Interviewer: The target is a DnaA N-terminal domain-containing protein from Bacillota: MDYNEKQNAGNASTFGMKTEEYVAENSDAILERVKEYCRERMTEAVYDFYIKDLKVTGVTRYMTITLVVRSKFTLAVVSDRYGKMLEEAFEAVLGTAVHLQFETALEAESKNERS

The starting nanobody, numbered sequentially like the target, is: QVQLQESGGGLVQAGGSLKLSCTASGLTSGTLILGWFRQIARKKREFVASITYRGTLTNYLDSVKGRFIISRDDAKNTLYLQMNSLKPEDTAVYYCAARVLLRRGGGFRYEDYWGQGTQVTVSS

This is the structural model for those sequences.
């Protein structure tokens, strides 16, 4: 790819940085806004159980964002039922399409221990 | 409301040093990145240096790498640009800038804020 295929011109502009680097460095602030978006569109119980504890563990090429969920039991629900809403939320916050990957805290810990 | 104010510009001899400051007010947790830009006479404003608001990732225009250092003091809400080994071609109006993610209507938008600029003149 010669450059990003989908750019929001107002949001894809950088202060000398690639968008993925920018998102990775600011991931906590961005996720906070994504969570606000989701909280306004679901019950408090659903938010508290599935969304509130999400964390970003990585941002890689092609705006692929890895989210850690509470457990493998919640992972299937989050990815299958709320995955599209989360992608829409990230797109609303970032102004560009994203691709989400989901993992459990146990899987994330295994990756950190190998490094 | 985000407000940025530059200071520290002036006249300096080639080879000299100057440190610019940018005092920021109204920065929120939605602040993503801060930077310095410059406008050389009759040219478009160009990127000089940036630092992420959360602190550690920096980038520089190639022609200033190794000579300019961007840094932040979070306690003072102040962004700095240390300019060393200055050359006449560094003469410009220097602007501080911030990119902030703000809630606008039903969504979020990036907003860029700019200071008014400070003149740096490097004499030969």
């Amino acid at each position: 790819m010669d450059y990003n295929e989908k750019q929001n011109a107002g949001n894809a502009s950088t202060f000398g940085m690639k968008t993925e680097e920018y998102v990775a460095e600011n991931s906590d602030a961005i996720l906070e806004r994504v969570k606000e978006y989701c909280r306004e569109r679901m019950t408090e119980a659903v938010y508290d159980f599935y969304i509130k504890d999400l964390k970003v563990t990585g941002v890689t090429r092609y705006m692929t964002i890895t989210l850690v969920v509470r457990s493998k039991f919640t992972l299937a629900v989050v990815s299958d039922r709320y995955g599209k809403m989360l992608e829409e939320a990230f797109e609303a916050v970032l102004g560009t399409a994203v691709h989400l990957q989901f993992e459990t805290a146990l899987e994330a810990e295994s990756k950190n221990e190998r490094s | 409301q985000v407000q940025l104010q530059e200071s520290g510009g002036g006249l300096v001899q080639a080879g000299g040093s100057l440190k610019l400051s940018c005092t920021a007010s109204g920065l929120t947790s939605g602040t993503l990145i801060l930077g310095w830009f410059r406008q050389i006479a009759r040219k478009k404003r160009e990127f000089v240096a940036s630092i992420t608001y959360r602190g550690t990732l920096t980038n520089y225009l190639d022609s200033v790498k190794g000579r300019f250092i961007i840094s932040r003091d979070d306690a003072k809400n102040t962004l700095y640009l240390q300019m060393n080994s200055l050359k006449p071609e560094d003469t410009a109006v220097y602007y501080c800038a911030a990119r902030v993610l703000l809630r606008r209507g039903g969504g979020f938008r990036y907003e860029d804020y700019w200071g008014q600029g400070t003149q740096v003149t490097v004499s030969s």

Designer: Every structure here is predicted, and every binding outcome is computed from those structures rather than measured.

Interviewer: I'm tempted to drop the binder mutation L32->M from the panel. Would that mean missing a better binder?

Designer: Yes, keep it; it's predicted to bind better and becomes the template, the design we build on. In CDR1, leucine lies against target Y22 and N26, with a backbone hydrogen bond to N26. Methionine preserves all that and also reaches target A29, so its longer, flexible chain may fit this helical surface better. The gain comes despite binder N59 losing a hydrogen bond to the target's G16 backbone.

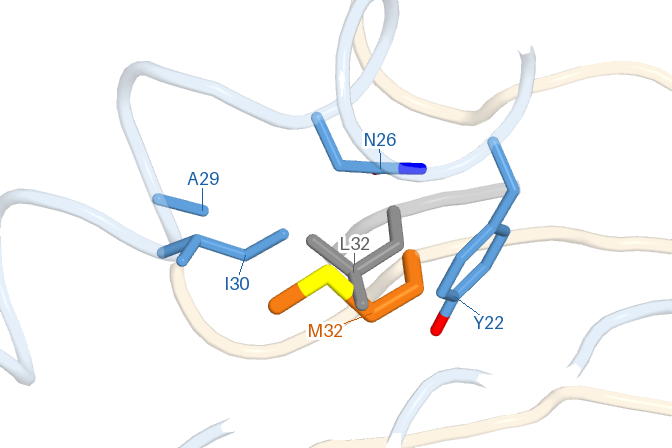
L32->M beside target Y22, N26, A29 and I30, with the old side chain gray, the new one orange and target residues blue. These views use one predicted model apiece and draw its polar contacts as dashes; the text counts only contacts that most of the models share.

Interviewer: Should I expect G35->N with N59->E to boost binding?

Designer: No, expect a large decline. In the template, binder G35 grazes target F15, while binder N59 rests on target G16 and M17. The mutant can't be placed reliably, so there are no new contacts to interpret. Crowding near F15 or a poorly accommodated charge could be responsible.

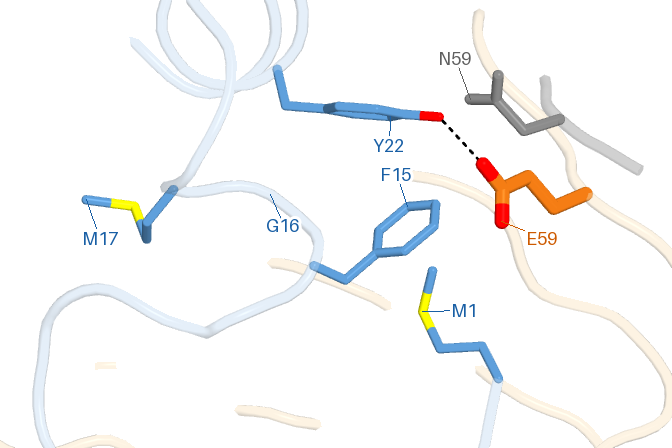
N59->E with target F15, G16 and M17.

Interviewer: How would you characterise the impact of N59->S and D112->W on the bound state?

Designer: It's predicted to be strongly destabilised, again with no trustworthy binding arrangement. Serine shortens the side chain covering target G16 and M17, and tryptophan adds bulk where CDR3 only brushes target F15. Either could disturb how that target loop sits.

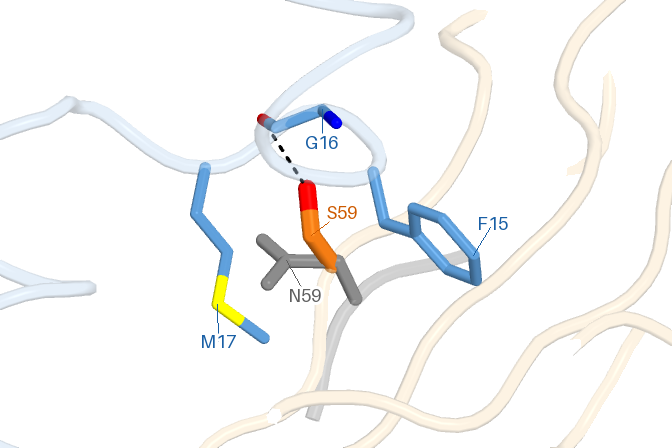
N59->S with target F15, G16 and M17.

Interviewer: Tell me plainly whether Y110->W helps or harms binding.

Designer: Harms, in the prediction, so the template stays. This CDR3 tyrosine contacts target N8, A9 and Y22. Tryptophan keeps Y22 but trades the other two for packing and a backbone hydrogen bond at target L94. CDR2 contacts also rearrange, with binder T56 replacing T52 as the hydrogen-bond partner of target E25. My inference is that leaving the N8 and A9 loop costs more than the new contacts return.

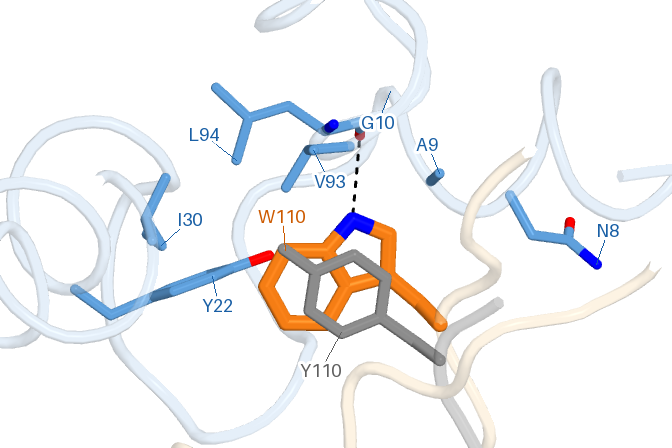
Y110->W with target N8, A9, Y22 and L94.

Interviewer: What happens to binding if we go with T52->A and N59->L?

Designer: Predicted binding gets much weaker, and the binder's placement becomes uncertain. Binder T52 touches target M17 and hydrogen-bonds to target E25, a bond alanine's side chain can't make. Leucine removes the amide beside target G16. Every round changing binder N59 so far fares badly, but each carries a second mutation, so I can't blame that position alone.

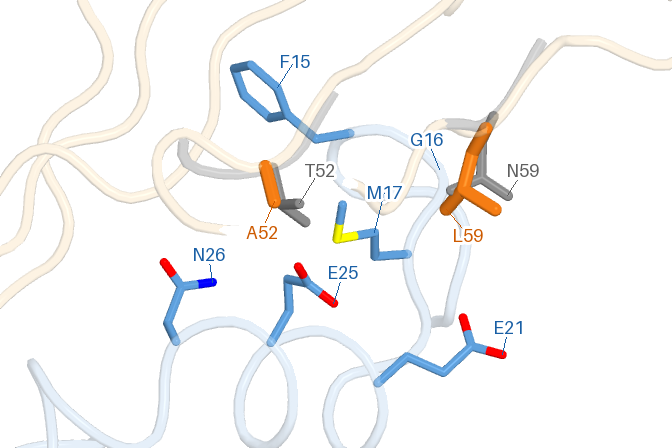
T52->A and N59->L with target G16, M17 and E25.

Interviewer: Is F108->Y with Y110->N something I'd regret ordering, binding-wise?

Designer: No, it improves predicted binding, and both mutations enter the template. At binder position 108, tyrosine keeps phenylalanine's contacts with target R33 and V93, loses target Y37, and adds hydrogen bonds to target E36 and the R33 backbone. At 110, asparagine gives up target Y22 but hydrogen-bonds to the backbone of target N8 and A9. A small amide plausibly suits that loop, though this round can't divide the credit.

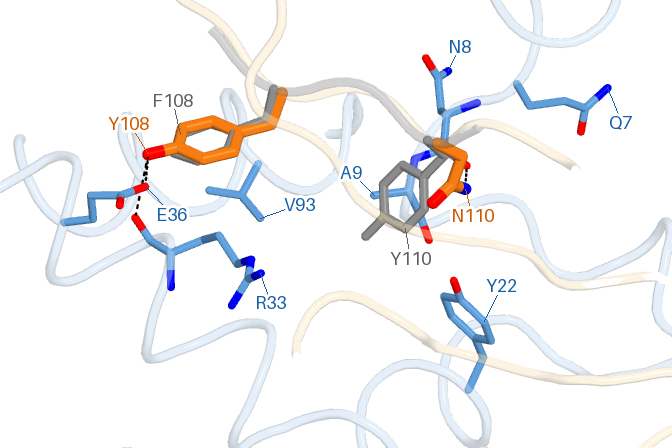
F108->Y and Y110->N with target N8, A9, R33, E36 and V93.

Interviewer: If I drop G30->Y with R109->Y, do I miss a better binder?

Designer: Yes, the pair is modelled to bind better, and both carry forward. Binder G30 hardly reaches target R33, whereas tyrosine lies across target A29, E32 and R33. At binder 109, a glancing contact with target Q7 becomes proper packing. Binder L101 also gains contact with target I30 and a backbone hydrogen bond to R33. Both rings seem to cover underused surface, and either could drive the gain.

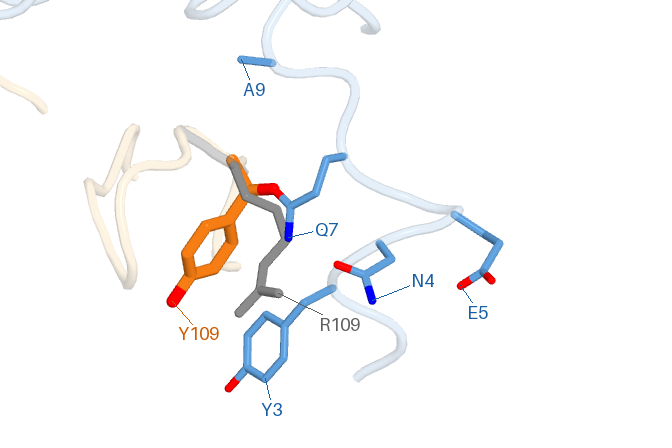
R109->Y with target Y3, N4, E5, Q7 and A9.

Interviewer: Should I expect a boost from M32->F?

Designer: No, expect a steep decline. Phenylalanine retains methionine's packing with target Y22, N26 and I30 and adds A29. But the backbone hydrogen bond to N26 disappears, and binder L101 loses target I30. Leucine and methionine both allow that bond, so the rigid ring may be too bulky to let CDR1 settle.

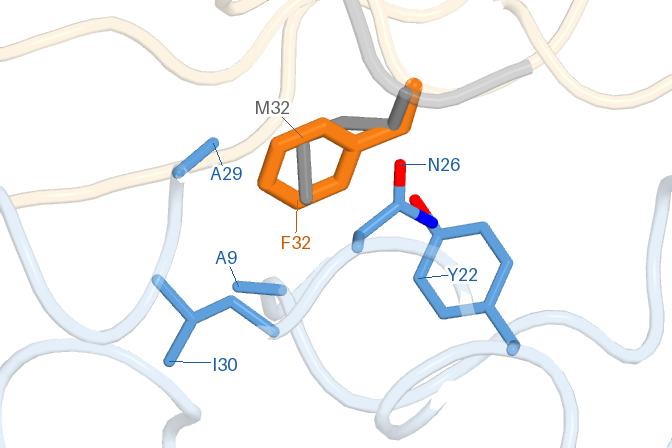
M32->F with target Y22, N26, A29 and I30.

Interviewer: How do R104->G and Y108->K affect the bound state?

Designer: It's destabilised in the model. Binder position 104 has no consistent target contact either way. Binder Y108, in the current template, nestles against target R33, Y37, A92 and V93, and lysine holds none of them. The binder shifts, and its R103 loses a salt bridge to target E40. Losing the ring is the likelier cause, though glycine could also loosen CDR3.

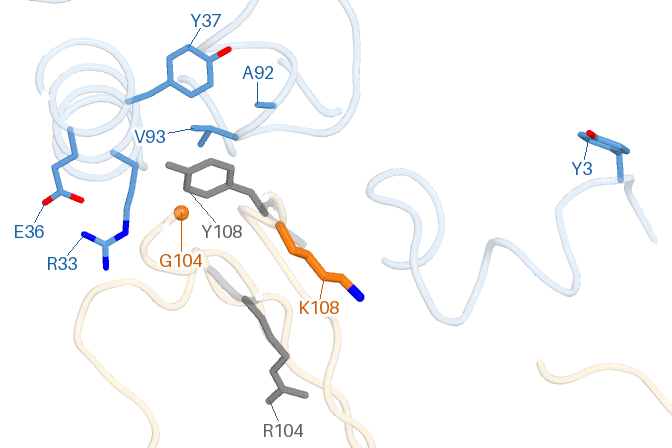
R104->G and Y108->K with target R33, Y37, A92 and V93.

Interviewer: Plainly, does Y30->G with N110->Y help or harm?

Designer: It harms predicted binding greatly. Both mutations restore starting residues. Glycine gives up target A29 and E32 and only skims R33. Tyrosine at 110 still touches target A9, but bonds to the backbone of target V93 instead of N8. Binder L101 loses its recent gains, and binder R103 its salt bridge to target E36. That supports keeping Y30 and N110 in the template, without showing which matters more.

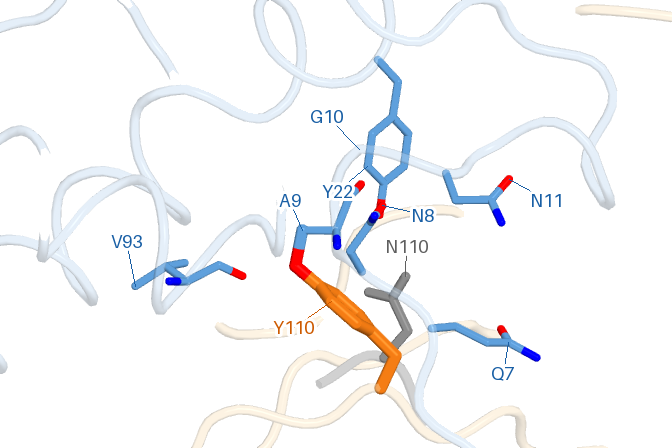
N110->Y with target N8, A9, Y22 and V93.

Interviewer: What happens if we go with Y108->D?

Designer: Computed binding gets far weaker, and the binder moves on the target. Of tyrosine's partners, aspartate keeps only target R33, and it brings a negative charge close to target E36. Repulsion probably compounds the loss of hydrophobic packing.

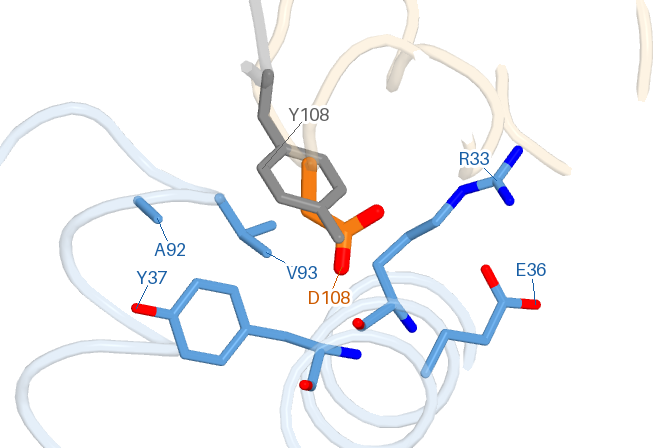
Y108->D with target R33, E36, Y37, A92 and V93.

Interviewer: Would I regret ordering Y108->N?

Designer: Probably; predicted binding gets much worse. Asparagine finds no lasting contact on the patch tyrosine covers, and the binder shifts again. Since asparagine is neutral, charge repulsion alone can't explain this position's sensitivity.

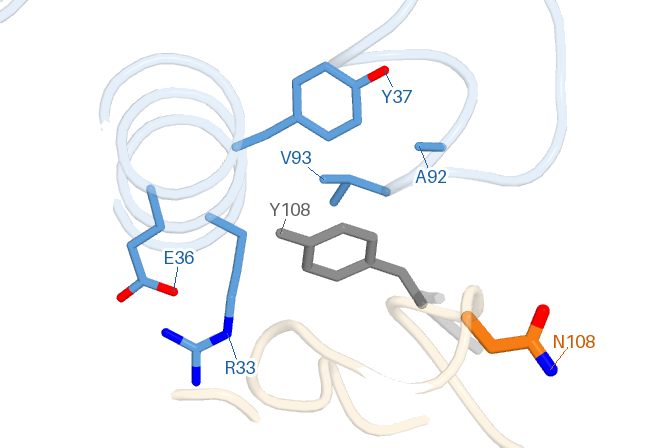
Y108->N with target R33, E36, Y37, A92 and V93.

Interviewer: I'm tempted to leave out Y108->Q. Would I miss a better binder?

Designer: No, drop it; modelled binding declines sharply. Glutamine is longer than asparagine, yet it also loses hold of the patch as the binder repositions. Together, these rounds suggest the site needs a broad aromatic face against target V93 and the hydrocarbon stretch of target R33.

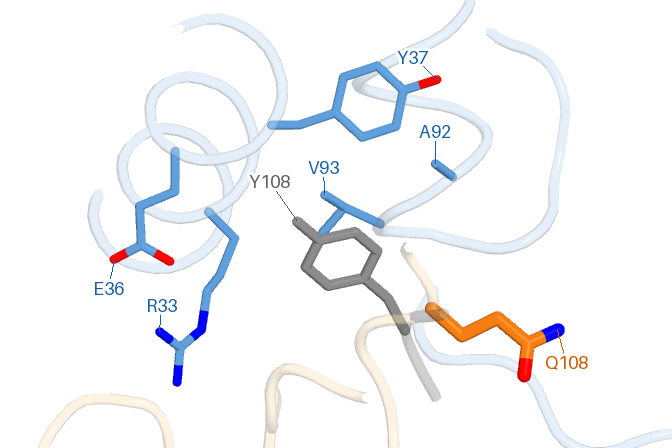
Y108->Q with target R33, E36, Y37, A92 and V93.

Interviewer: Should I expect I33->S with L101->D to boost binding?

Designer: No, expect a large drop. Binder I33 sits against target F15, M17 and Y22, and binder L101 against target I30, R33 and V93. The mutant gives no dependable complex to inspect. I suspect a small polar group and an acid are poor replacements on these largely hydrophobic patches, but their effects can't be separated.

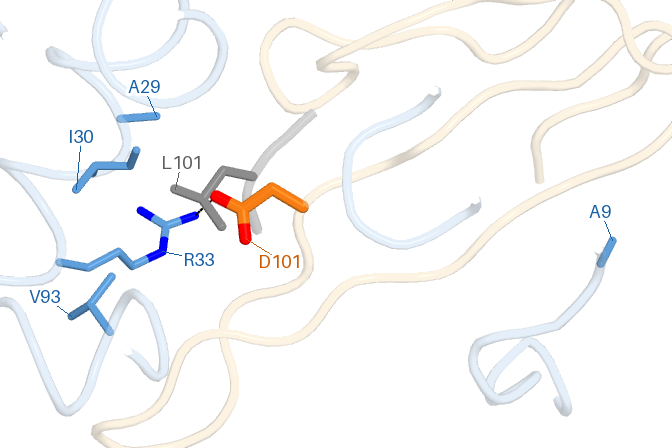
L101->D with target I30, R33 and V93.

Interviewer: How would you characterise the bound state with S29->D and R54->K?

Designer: Its predicted stability is essentially unaltered, so the template stands. Binder position 29 only grazes target A29 with either residue. Binder R54 has a marginal contact with target E25, and lysine has nothing steady. These peripheral positions seem to contribute little.

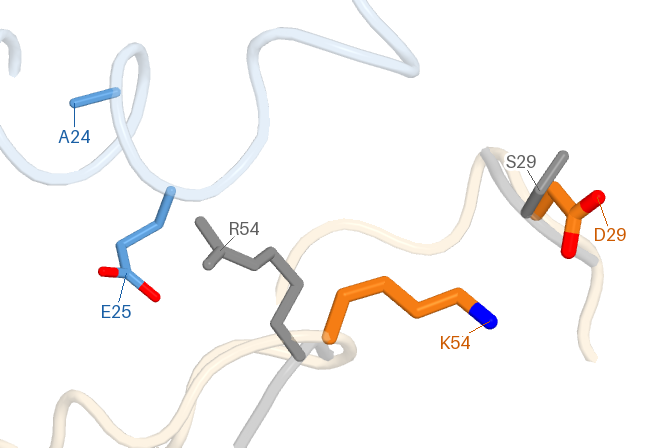
S29->D and R54->K with target A24 and E25.

Interviewer: Tell me whether L57->Q helps or harms.

Designer: Neither, really, by the prediction, so it isn't carried forward. Glutamine keeps this CDR2 leucine's contacts with target M17, E21 and E25 and adds a hydrogen bond to E21. That bond may merely offset the cost of taking polar groups out of water.

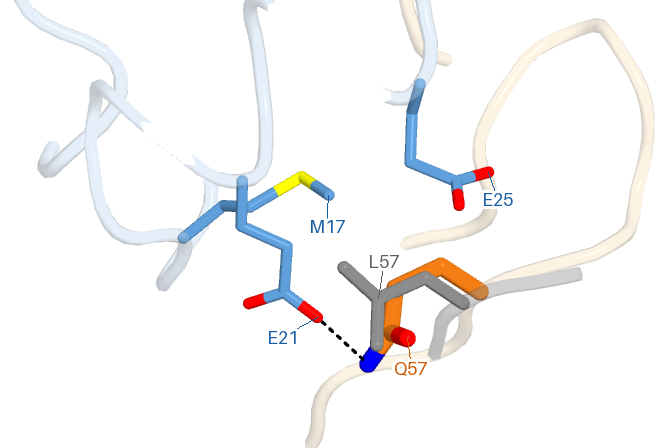
L57->Q with target M17, E21 and E25.

Interviewer: Which design comes out best overall?

Designer: The one carrying G30->Y, L32->M, F108->Y, R109->Y and Y110->N. It's predicted to bind far better than the start, with a confidently modelled interface: QVQLQESGGGLVQAGGSLKLSCTASGLTSYTMILGWFRQIARKKREFVASITYRGTLTNYLDSVKGRFIISRDDAKNTLYLQMNSLKPEDTAVYYCAARVLLRRGGGYYNEDYWGQGTQVTVSS

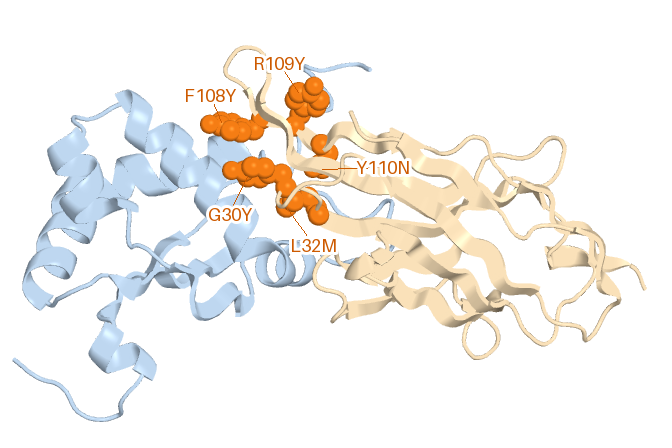
The whole final complex, with the target pale blue, the binder pale orange and side chains that differ from the start as orange spheres.

Interviewer: So what does this target want from a binder?

Designer: The predictions favor a mostly hydrophobic cradle for target F15, formed by binder I33, F37, F47, S50, A97 and R99, with T52 and N59 beside target M17. That rests on contacts and paired mutations, since none of those positions is changed alone.

Along the target's helices, they favor flexible methionine at binder 32 and an aromatic ring at 108, the best-supported preferences. The best design also has tyrosine at 30, hydrophobic leucine at 101, and positive R103 pairing with target E36 and E40. Against the target loop from Q7 to A9, the favored combination is tyrosine at binder 109 and a small, backbone-bonding asparagine at 110.

They argue against phenylalanine at binder 32, tryptophan at 110, charged or amide side chains at 108, and making 33 and 101 polar together. Positions 29, 54 and 57 tolerate the mutations tried, without a predicted gain.